The target was a DUF503 domain-containing protein from Bacillota.

Target sequence: MFIYLLEVELLLEDCYSLKDKRRIIRSILDYARNQLKISSCEISNHDTYNLTRLGFVTISNQRNLAKDMLEQWLERIISYYPVQLQHYIIEER

Starting nanobody, numbered sequentially along the chain: QVQLVESGGGLVQAGGSLRLSCAASGYTDIILSVGWFRQAPGKEREGVAAMRLKDGTTLYADSVKGRFTISRDKGKNTVYLQMDSLKPEDTATYYCAALVRLSSSEGYQQWGQGTQVTVSS

Predicted starting complex, target first:
Amino acid sequence: MFIYLLEVELLLEDCYSLKDKRRIIRSILDYARNQLKISSCEISNHDTYNLTRLGFVTISNQRNLAKDMLEQWLERIISYYPVQLQHYIIEER
Amino acid sequence: QVQLVESGGGLVQAGGSLRLSCAASGYTDIILSVGWFRQAPGKEREGVAAMRLKDGTTLYADSVKGRFTISRDKGKNTVYLQMDSLKPEDTATYYCAALVRLSSSEGYQQWGQGTQVTVSS
Repeated sequence: MFIYLLEVELLLEDCYSLKDKRRIIRSILDYARNQLKISSCEISNHDTYNLTRLGFVTISNQRNLAKDMLEQWLERIISYYPVQLQHYIIEER
Repeated sequence: QVQLVESGGGLVQAGGSLRLSCAASGYTDIILSVGWFRQAPGKEREGVAAMRLKDGTTLYADSVKGRFTISRDKGKNTVYLQMDSLKPEDTATYYCAALVRLSSSEGYQQWGQGTQVTVSS
């Protein structure tokens, strides 16, 4: 049994309010939960409206499948959403 | 550190073709994937195409599917975007970006400076 954590720090390029921030974050988190069936949350809320840290967790009997799925998800986040990746962490737990 | 330099942009008539290049330098073995993005004035930056370097898996935006092709030259550490059947709507600044591994457990995204593509009617 293999458990992988992905954390991403994202700059939200066109976000000028907390309302806009929550819309973008909700879309990312909902896709992860509904389409990918992975656990997800916003890890920290800064007082700024253009920065967020998100977390994602998955489990598999195959180590490479768990890690690869989170890596593909990371690639989808940075390709599909109006965000700029500042940093990511991916770890086996 | 990884550095990325785009080239190949320019002015072309609708229906024409261009090939963009993204040359990587530095410690290129740590690059996991390369993507092409574009931004037109007053619009959000959008993803155009991406390639995972490990296995060559590609992804395309629906708006460019069938017209644009991402490829690589392993010997030159260069990723290309072949753009065919260009439309005025493709006018934008085009950026390449790399997903870069810093260690076994972390990394970041590195951006190039961009190259202008202008498609006239």

All structures here were computed, and every outcome is a prediction made at the modelled interface, not a measurement.

The first variant, L99F+G107S, altered the nanobody's CDR3. L99 had packed against target L74, I78 and Y88, while G107 made a backbone hydrogen bond with Y88. The result was a large predicted loss, with no reliable binding pose. A phenylalanine may have crowded the hydrophobic patch, or a serine may have disturbed the backbone pairing.

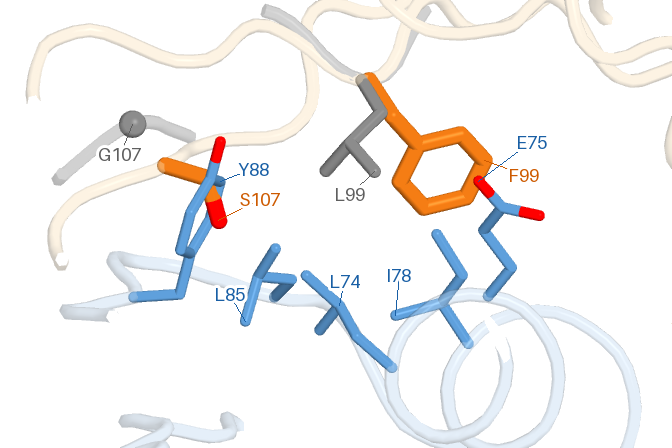
L99F+G107S laid onto the parent's pose near target L74, I78 and Y88, with old side chains gray, new ones orange and target residues blue. The close-ups each come from a single predicted structure, whose polar contacts are dashed; some don't hold up in repeat predictions, and the text doesn't count them.

In S33R+E106K, the CDR1 serine had only grazed target E75, whereas the CDR3 glutamate hydrogen-bonded to target H87 and packed against H87 and I89. Predicted affinity decreased sharply, and the complex could not be modelled with confidence. Both replacements were long and positively charged, and either might have fitted poorly.

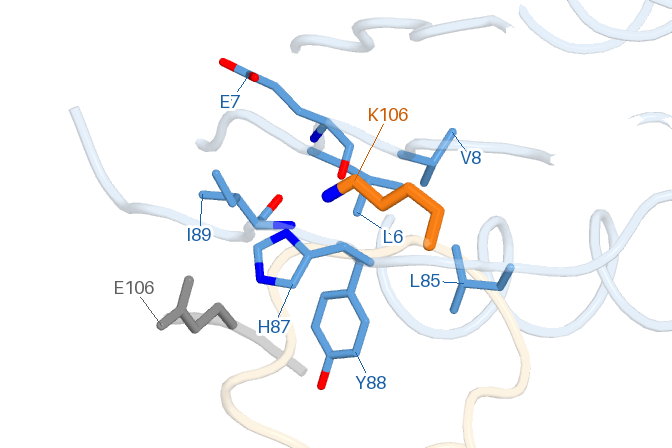
E106K laid onto the parent's pose beside target H87, Y88 and I89.

R52Y+G107F replaced a CDR2 arginine that formed salt bridges with target D68 and E75, along with the glycine paired to target Y88. This variant scored far below the parent sequence and had no dependable pose. Tyrosine could not supply the charge, and phenylalanine probably demanded room that glycine had not needed.

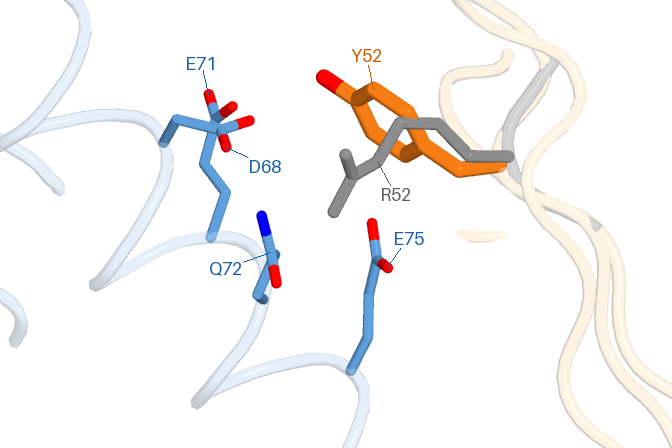
R52Y laid onto the parent's pose among target D68, E71, Q72 and E75.

L32M+V100P changed a CDR1 and a CDR3 residue that each brushed target Y88. The pair was predicted to be severely damaging, leaving the pose uncertain. Such light contacts did not explain the loss, although proline, which restricts the backbone, could have distorted CDR3.

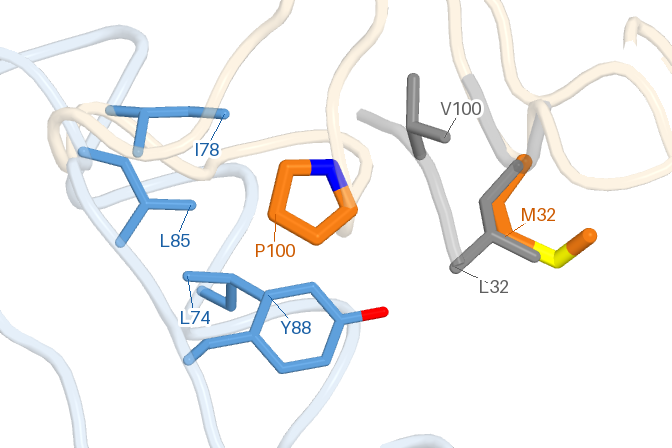
L32M+V100P laid onto the parent's pose near target L74, I78, L85 and Y88.

T57S+Y108T combined a CDR2 position with no consistent target contact and a CDR3 tyrosine lying loosely against target L85, Q86 and Y88. Predicted affinity increased, and this became the parent sequence. S57 still made no lasting contact, but T108 hydrogen-bonded to the backbone of target Q86. Framework G47 also gained a backbone bond with target S79, while nanobody E106 lost its packing on target I89. A small hydroxyl-bearing residue plausibly suited the target's strand better than a bulky ring, though its effect was not isolated.

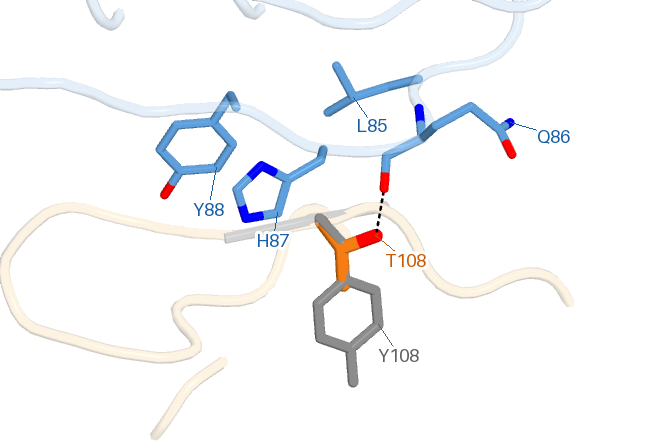
Y108T beside target L85, Q86, H87 and Y88.

Next came R52K+L102V. In the new parent sequence, R52 formed salt bridges with target D68 and E71 and packed on E75, and L102 in CDR3 skimmed target H87. A predicted loss followed. K52 only grazed target Q72 and E75, and V102 had no regular contact. Despite new hydrogen bonds from nanobody S33 and Q39 to target E75 and D14, respectively, keeping the charge seemed insufficient without arginine's reach.

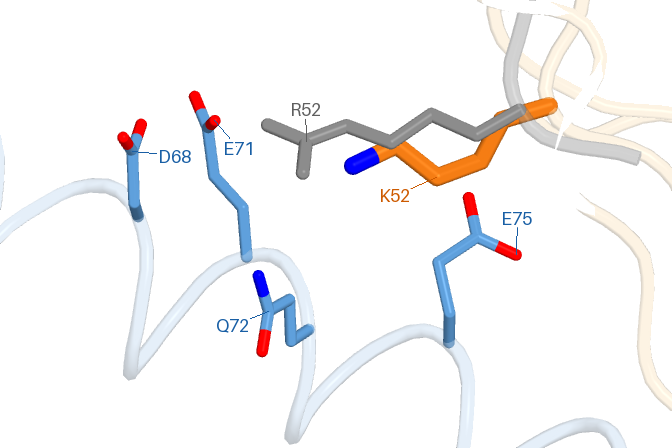
R52K near target D68, E71, Q72 and E75.

L59V+S105L altered a CDR2 leucine in light contact with target E75, R76, S79 and Y80, and a CDR3 serine whose backbone bonded to target I90. It scored below the parent sequence. L105 kept that bond and added packing on target E91, but V59 merely brushed Y80, and the bond between nanobody G47 and target S79 disappeared. Shortening residue 59 may have loosened the hold on the target's helix.

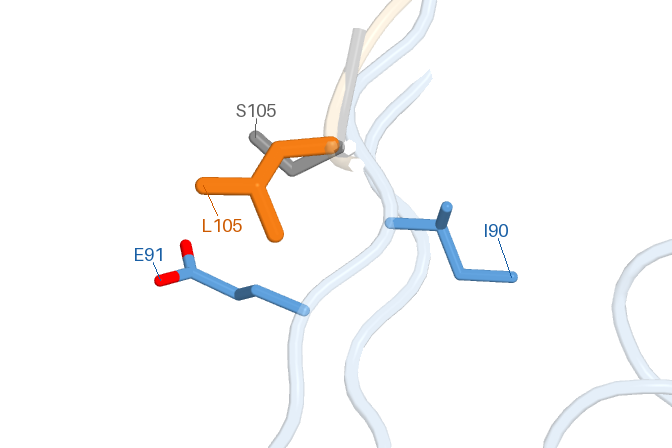
S105L beside target I90 and E91.

In S33Y+V100L+E106Y, the outgoing serine and valine had made slight contact with target E75 and Y88, respectively, and the glutamate packed on target H87. The combination was predicted to be advantageous and was carried forward. Y33 packed on target Q72 and E75, the backbone of L100 hydrogen-bonded to Y88, and Y106 still lay against H87. Nanobody L32, A50 and L59 gained packing on target E71, E75 and R76, respectively. Fuller coverage of the helix probably outweighed the contacts lost by nanobody R52, Q109 and W111 to target E71, L85 and Q84.

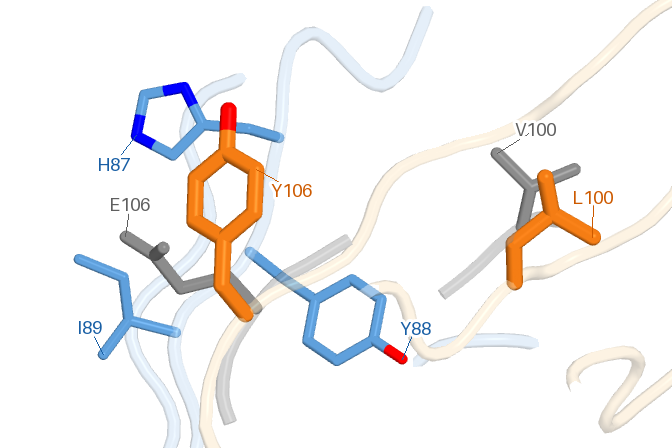
E106Y and V100L near target H87, Y88 and I89.

Y33S+T108Y restored starting residues in place of the tyrosine on target Q72 and E75 and the threonine bonded to target Q86. Predicted affinity fell steeply, and no credible pose emerged. Weakening the helix and strand contacts together may have left too little to anchor the nanobody.

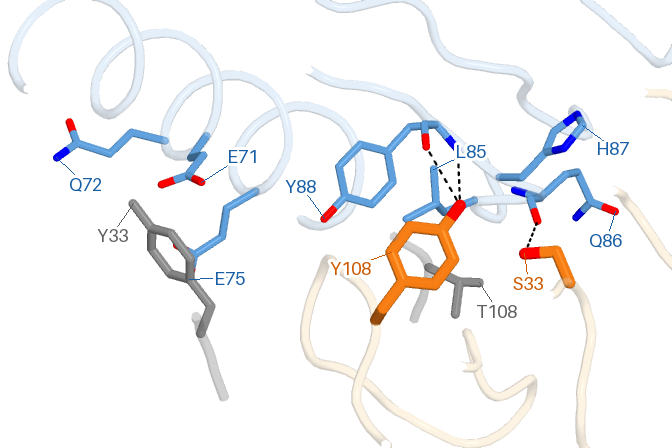
T108Y and Y33S with target Q72, E75, Q86 and neighbouring residues.

L32V+Y106S shortened side chains that had packed on target E71 and H87, respectively. This brought a predicted gain and a new parent sequence. V32 made no persistent contact, and S106 only lightly touched target H87, Y88 and I89. However, nanobody Y33 now packed on target I78 and hydrogen-bonded to S79, and R52 packed on target Q72. Among the contacts lost were the salt bridge from R52 to target D68 and an unfavourable approach of framework E44 to the like-charged target D14. The benefit seemed to come indirectly, through a reseating of the nanobody.

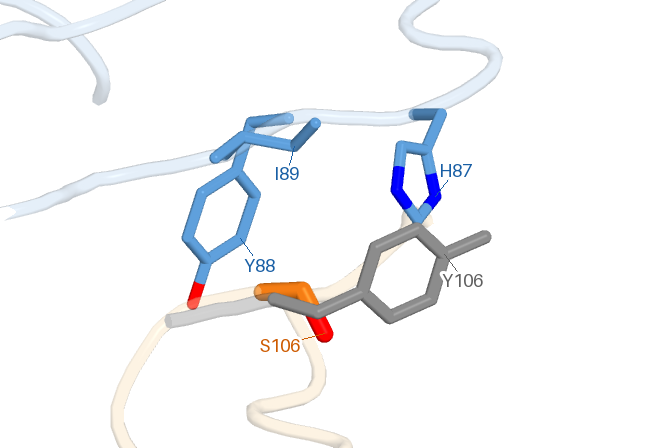
Y106S beside target H87, Y88 and I89.

Y33S+R101G removed the tyrosine that now engaged target E75, I78 and S79, together with a CDR3 arginine that grazed target Y88. The variant scored far below the parent sequence. S33 offered only a hydrogen bond to E75, and G101 still brushed Y88. Nanobody R52 lost target Q72 and E75, although it and K54 formed salt bridges with target E71. The missing ring was a likely cause, perhaps compounded by a more flexible CDR3.

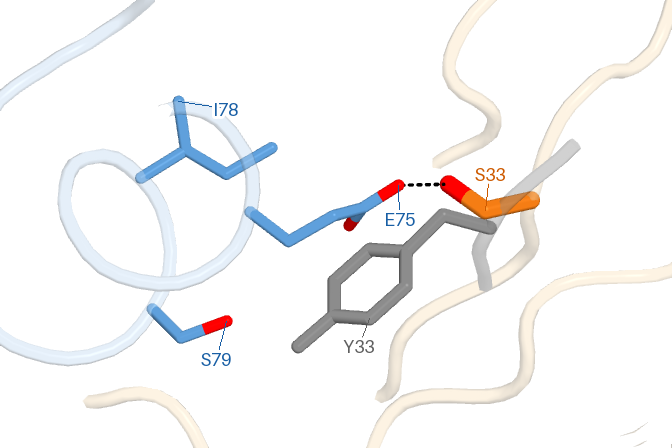
Y33S near target E75, I78 and S79.

Y33F+R52S changed the same tyrosine and the arginine that packed on target Q72 and formed a salt bridge with E75. The pair was predicted to be tolerated, scoring about level with the parent sequence, which was retained. F33 kept the packing on target E75 and I78 without the bond to S79, while S52 scarcely reached E75. Nanobody K54 gained a salt bridge with target E71, possibly in compensation. The ring at position 33 thus appeared to matter more than its hydroxyl.

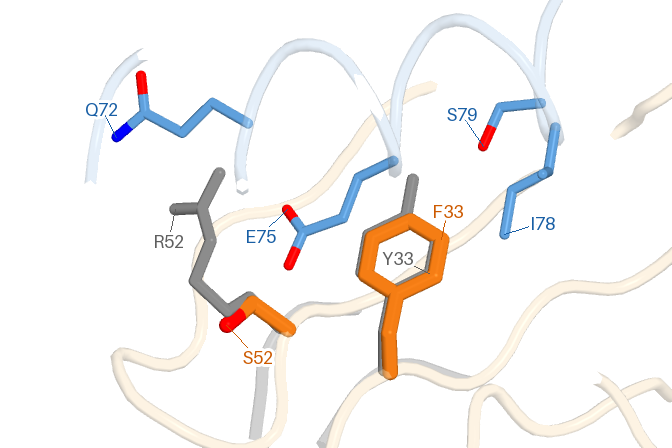
Y33F+R52S with target Q72, E75, I78 and S79.

Y33Q+L59M+T108S replaced the tyrosine on the target's helix, a leucine now packed on target Y80, and the threonine bonded to target Q86. A large predicted loss resulted, with no trustworthy pose. Each substitution gave up a ring or a branch, so poorer shape matching was plausible, but none could be singled out.

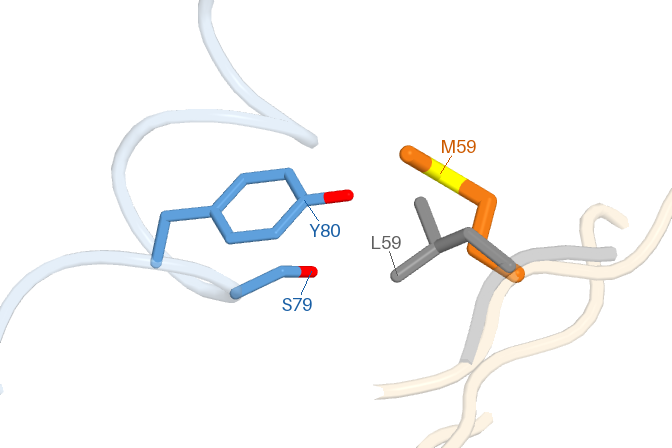
L59M laid onto the parent's pose beside target S79 and Y80.

L59G+L99N exchanged the leucines that covered target Y80 and the patch formed by target L74, I78 and Y88. It was predicted to be highly damaging, and the nanobody could not be placed reliably. Glycine had no side chain to pack, and a polar asparagine was probably ill suited to the hydrophobic patch.

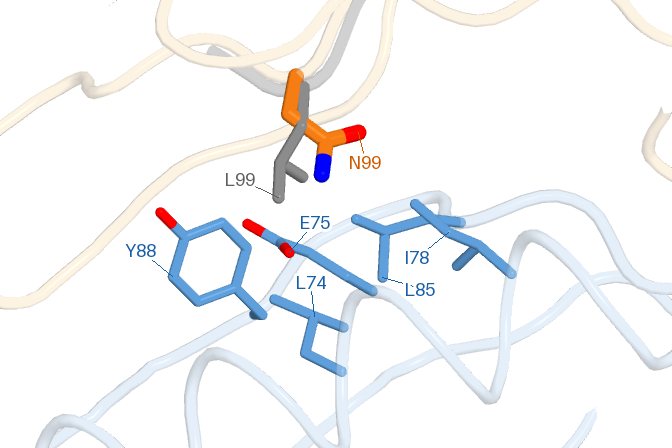
L99N near target L74, I78 and Y88.

In Y33V+L99M, both outgoing residues had packed on target I78, the tyrosine also reaching E75 and S79 and the leucine L74 and Y88. Predicted affinity dropped greatly, again without a well-defined pose. Both replacements were hydrophobic, suggesting that size and shape also mattered around I78.

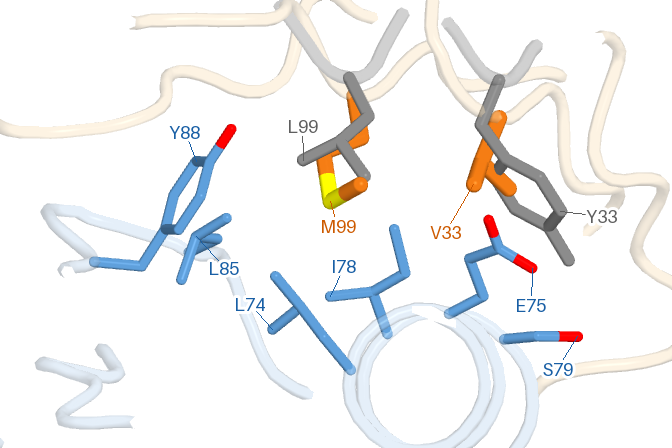
L99M and Y33V around target L74, E75, I78, S79 and Y88.

Y33S+S106Y took the tyrosine off target E75, I78 and S79 and replaced the serine resting lightly on target H87, Y88 and I89. It scored below the parent sequence. S33 hydrogen-bonded to E75 and Y106 packed on H87. Nanobody R52 lost target Q72 and E75, and framework E44 left target P82 and again approached the acidic D14. A ring on the strand apparently could not make up for one removed from the helix.

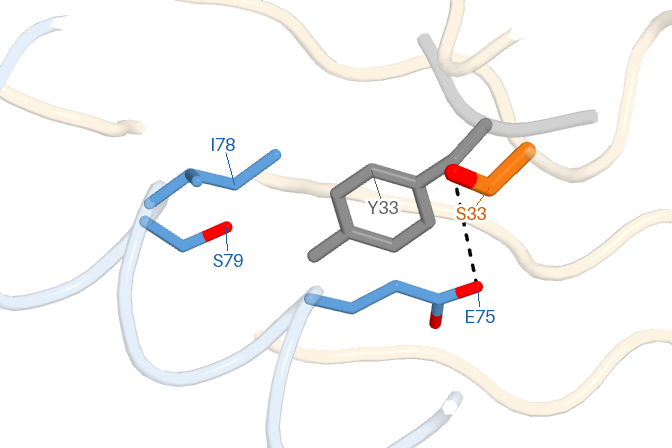
Y33S with target E75, I78 and S79.

Y33Q+L100V paired another change to that tyrosine with shortening of a leucine that by now only skimmed target Y88. The predicted loss was large. Q33 preserved the packing on target E75 and the hydrogen bond to S79, but not the packing on I78, while V100 still brushed Y88. Set beside the phenylalanine variant, this pointed to aromatic packing on I78 as the valuable feature, although V100 may have contributed.

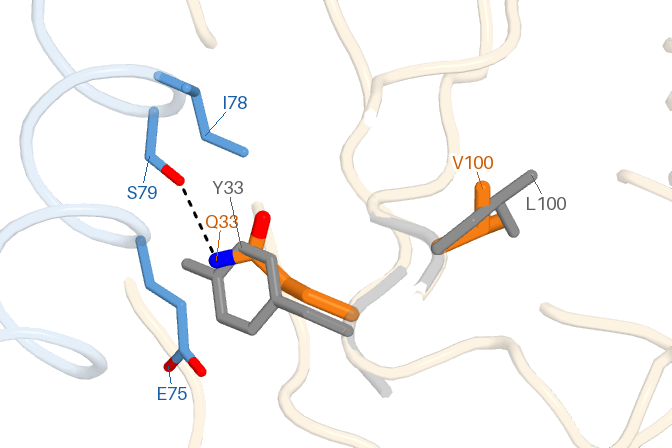
Y33Q+L100V, shown with target E75, I78 and S79.

R52T+S106D replaced the arginine on target Q72 and E75 and the serine near target H87, Y88 and I89. Predicted affinity decreased. T52 hydrogen-bonded to E75, and D106 hydrogen-bonded to H87 and packed on H87 and I89. Since serine at position 52 had been tolerated in another pairing, the lost salt bridge was not a sufficient explanation, and the new contacts did not account for the result either.

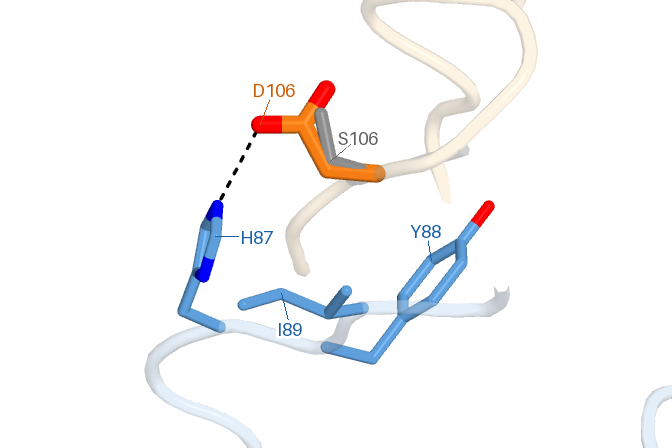
S106D beside target H87, Y88 and I89.

The best design overall was therefore the parent sequence established by L32V+Y106S. It differed from the start by L32V+S33Y+T57S+V100L+E106S+Y108T, scored far above it, and had a confidently predicted interface.

Final sequence: QVQLVESGGGLVQAGGSLRLSCAASGYTDIIVYVGWFRQAPGKEREGVAAMRLKDGSTLYADSVKGRFTISRDKGKNTVYLQMDSLKPEDTATYYCAALLRLSSSSGTQQWGQGTQVTVSS

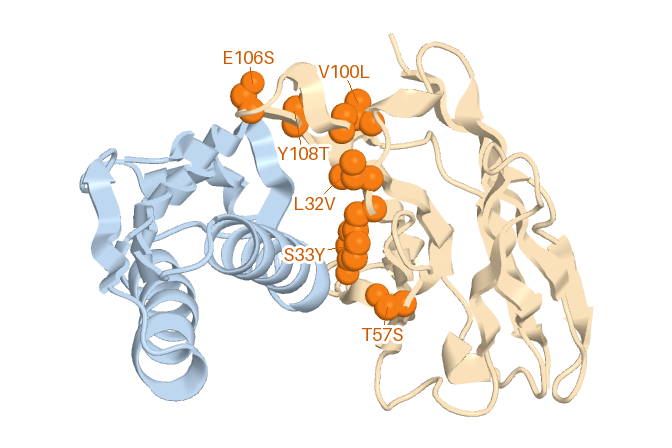
The whole final complex, with the target pale blue, the nanobody pale orange and side chains that differ from the start as orange spheres.

The predictions favoured a binder that held the target's helix and neighbouring strand together. On the helix, target I78 was covered by nanobody Y33, F37 and L99. Position 33 did best with an aromatic ring, and leucine was favoured at position 99, against target L74, I78 and Y88, and at position 59, against Y80. Arginine at position 52 complemented target E75 but appeared replaceable in at least one setting.

Along the strand, the predictions favoured small CDR3 residues and hydrogen bonds to the target's backbone: nanobody S105 to I90, G107 to Y88, T108 to Q86 and Q109 to L85. Serine sufficed at position 106. At the margins, nanobody S104 bonded to target K67, R45 formed a salt bridge with target E13, and E44 and W111 packed on target P82 and Q84.

Features to avoid, on these predictions, were a non-aromatic residue at position 33, replacement of L59, L99 or G107, proline at position 100 and tyrosine at position 108. Because substitutions were always tested in combination, these preferences remained inferences.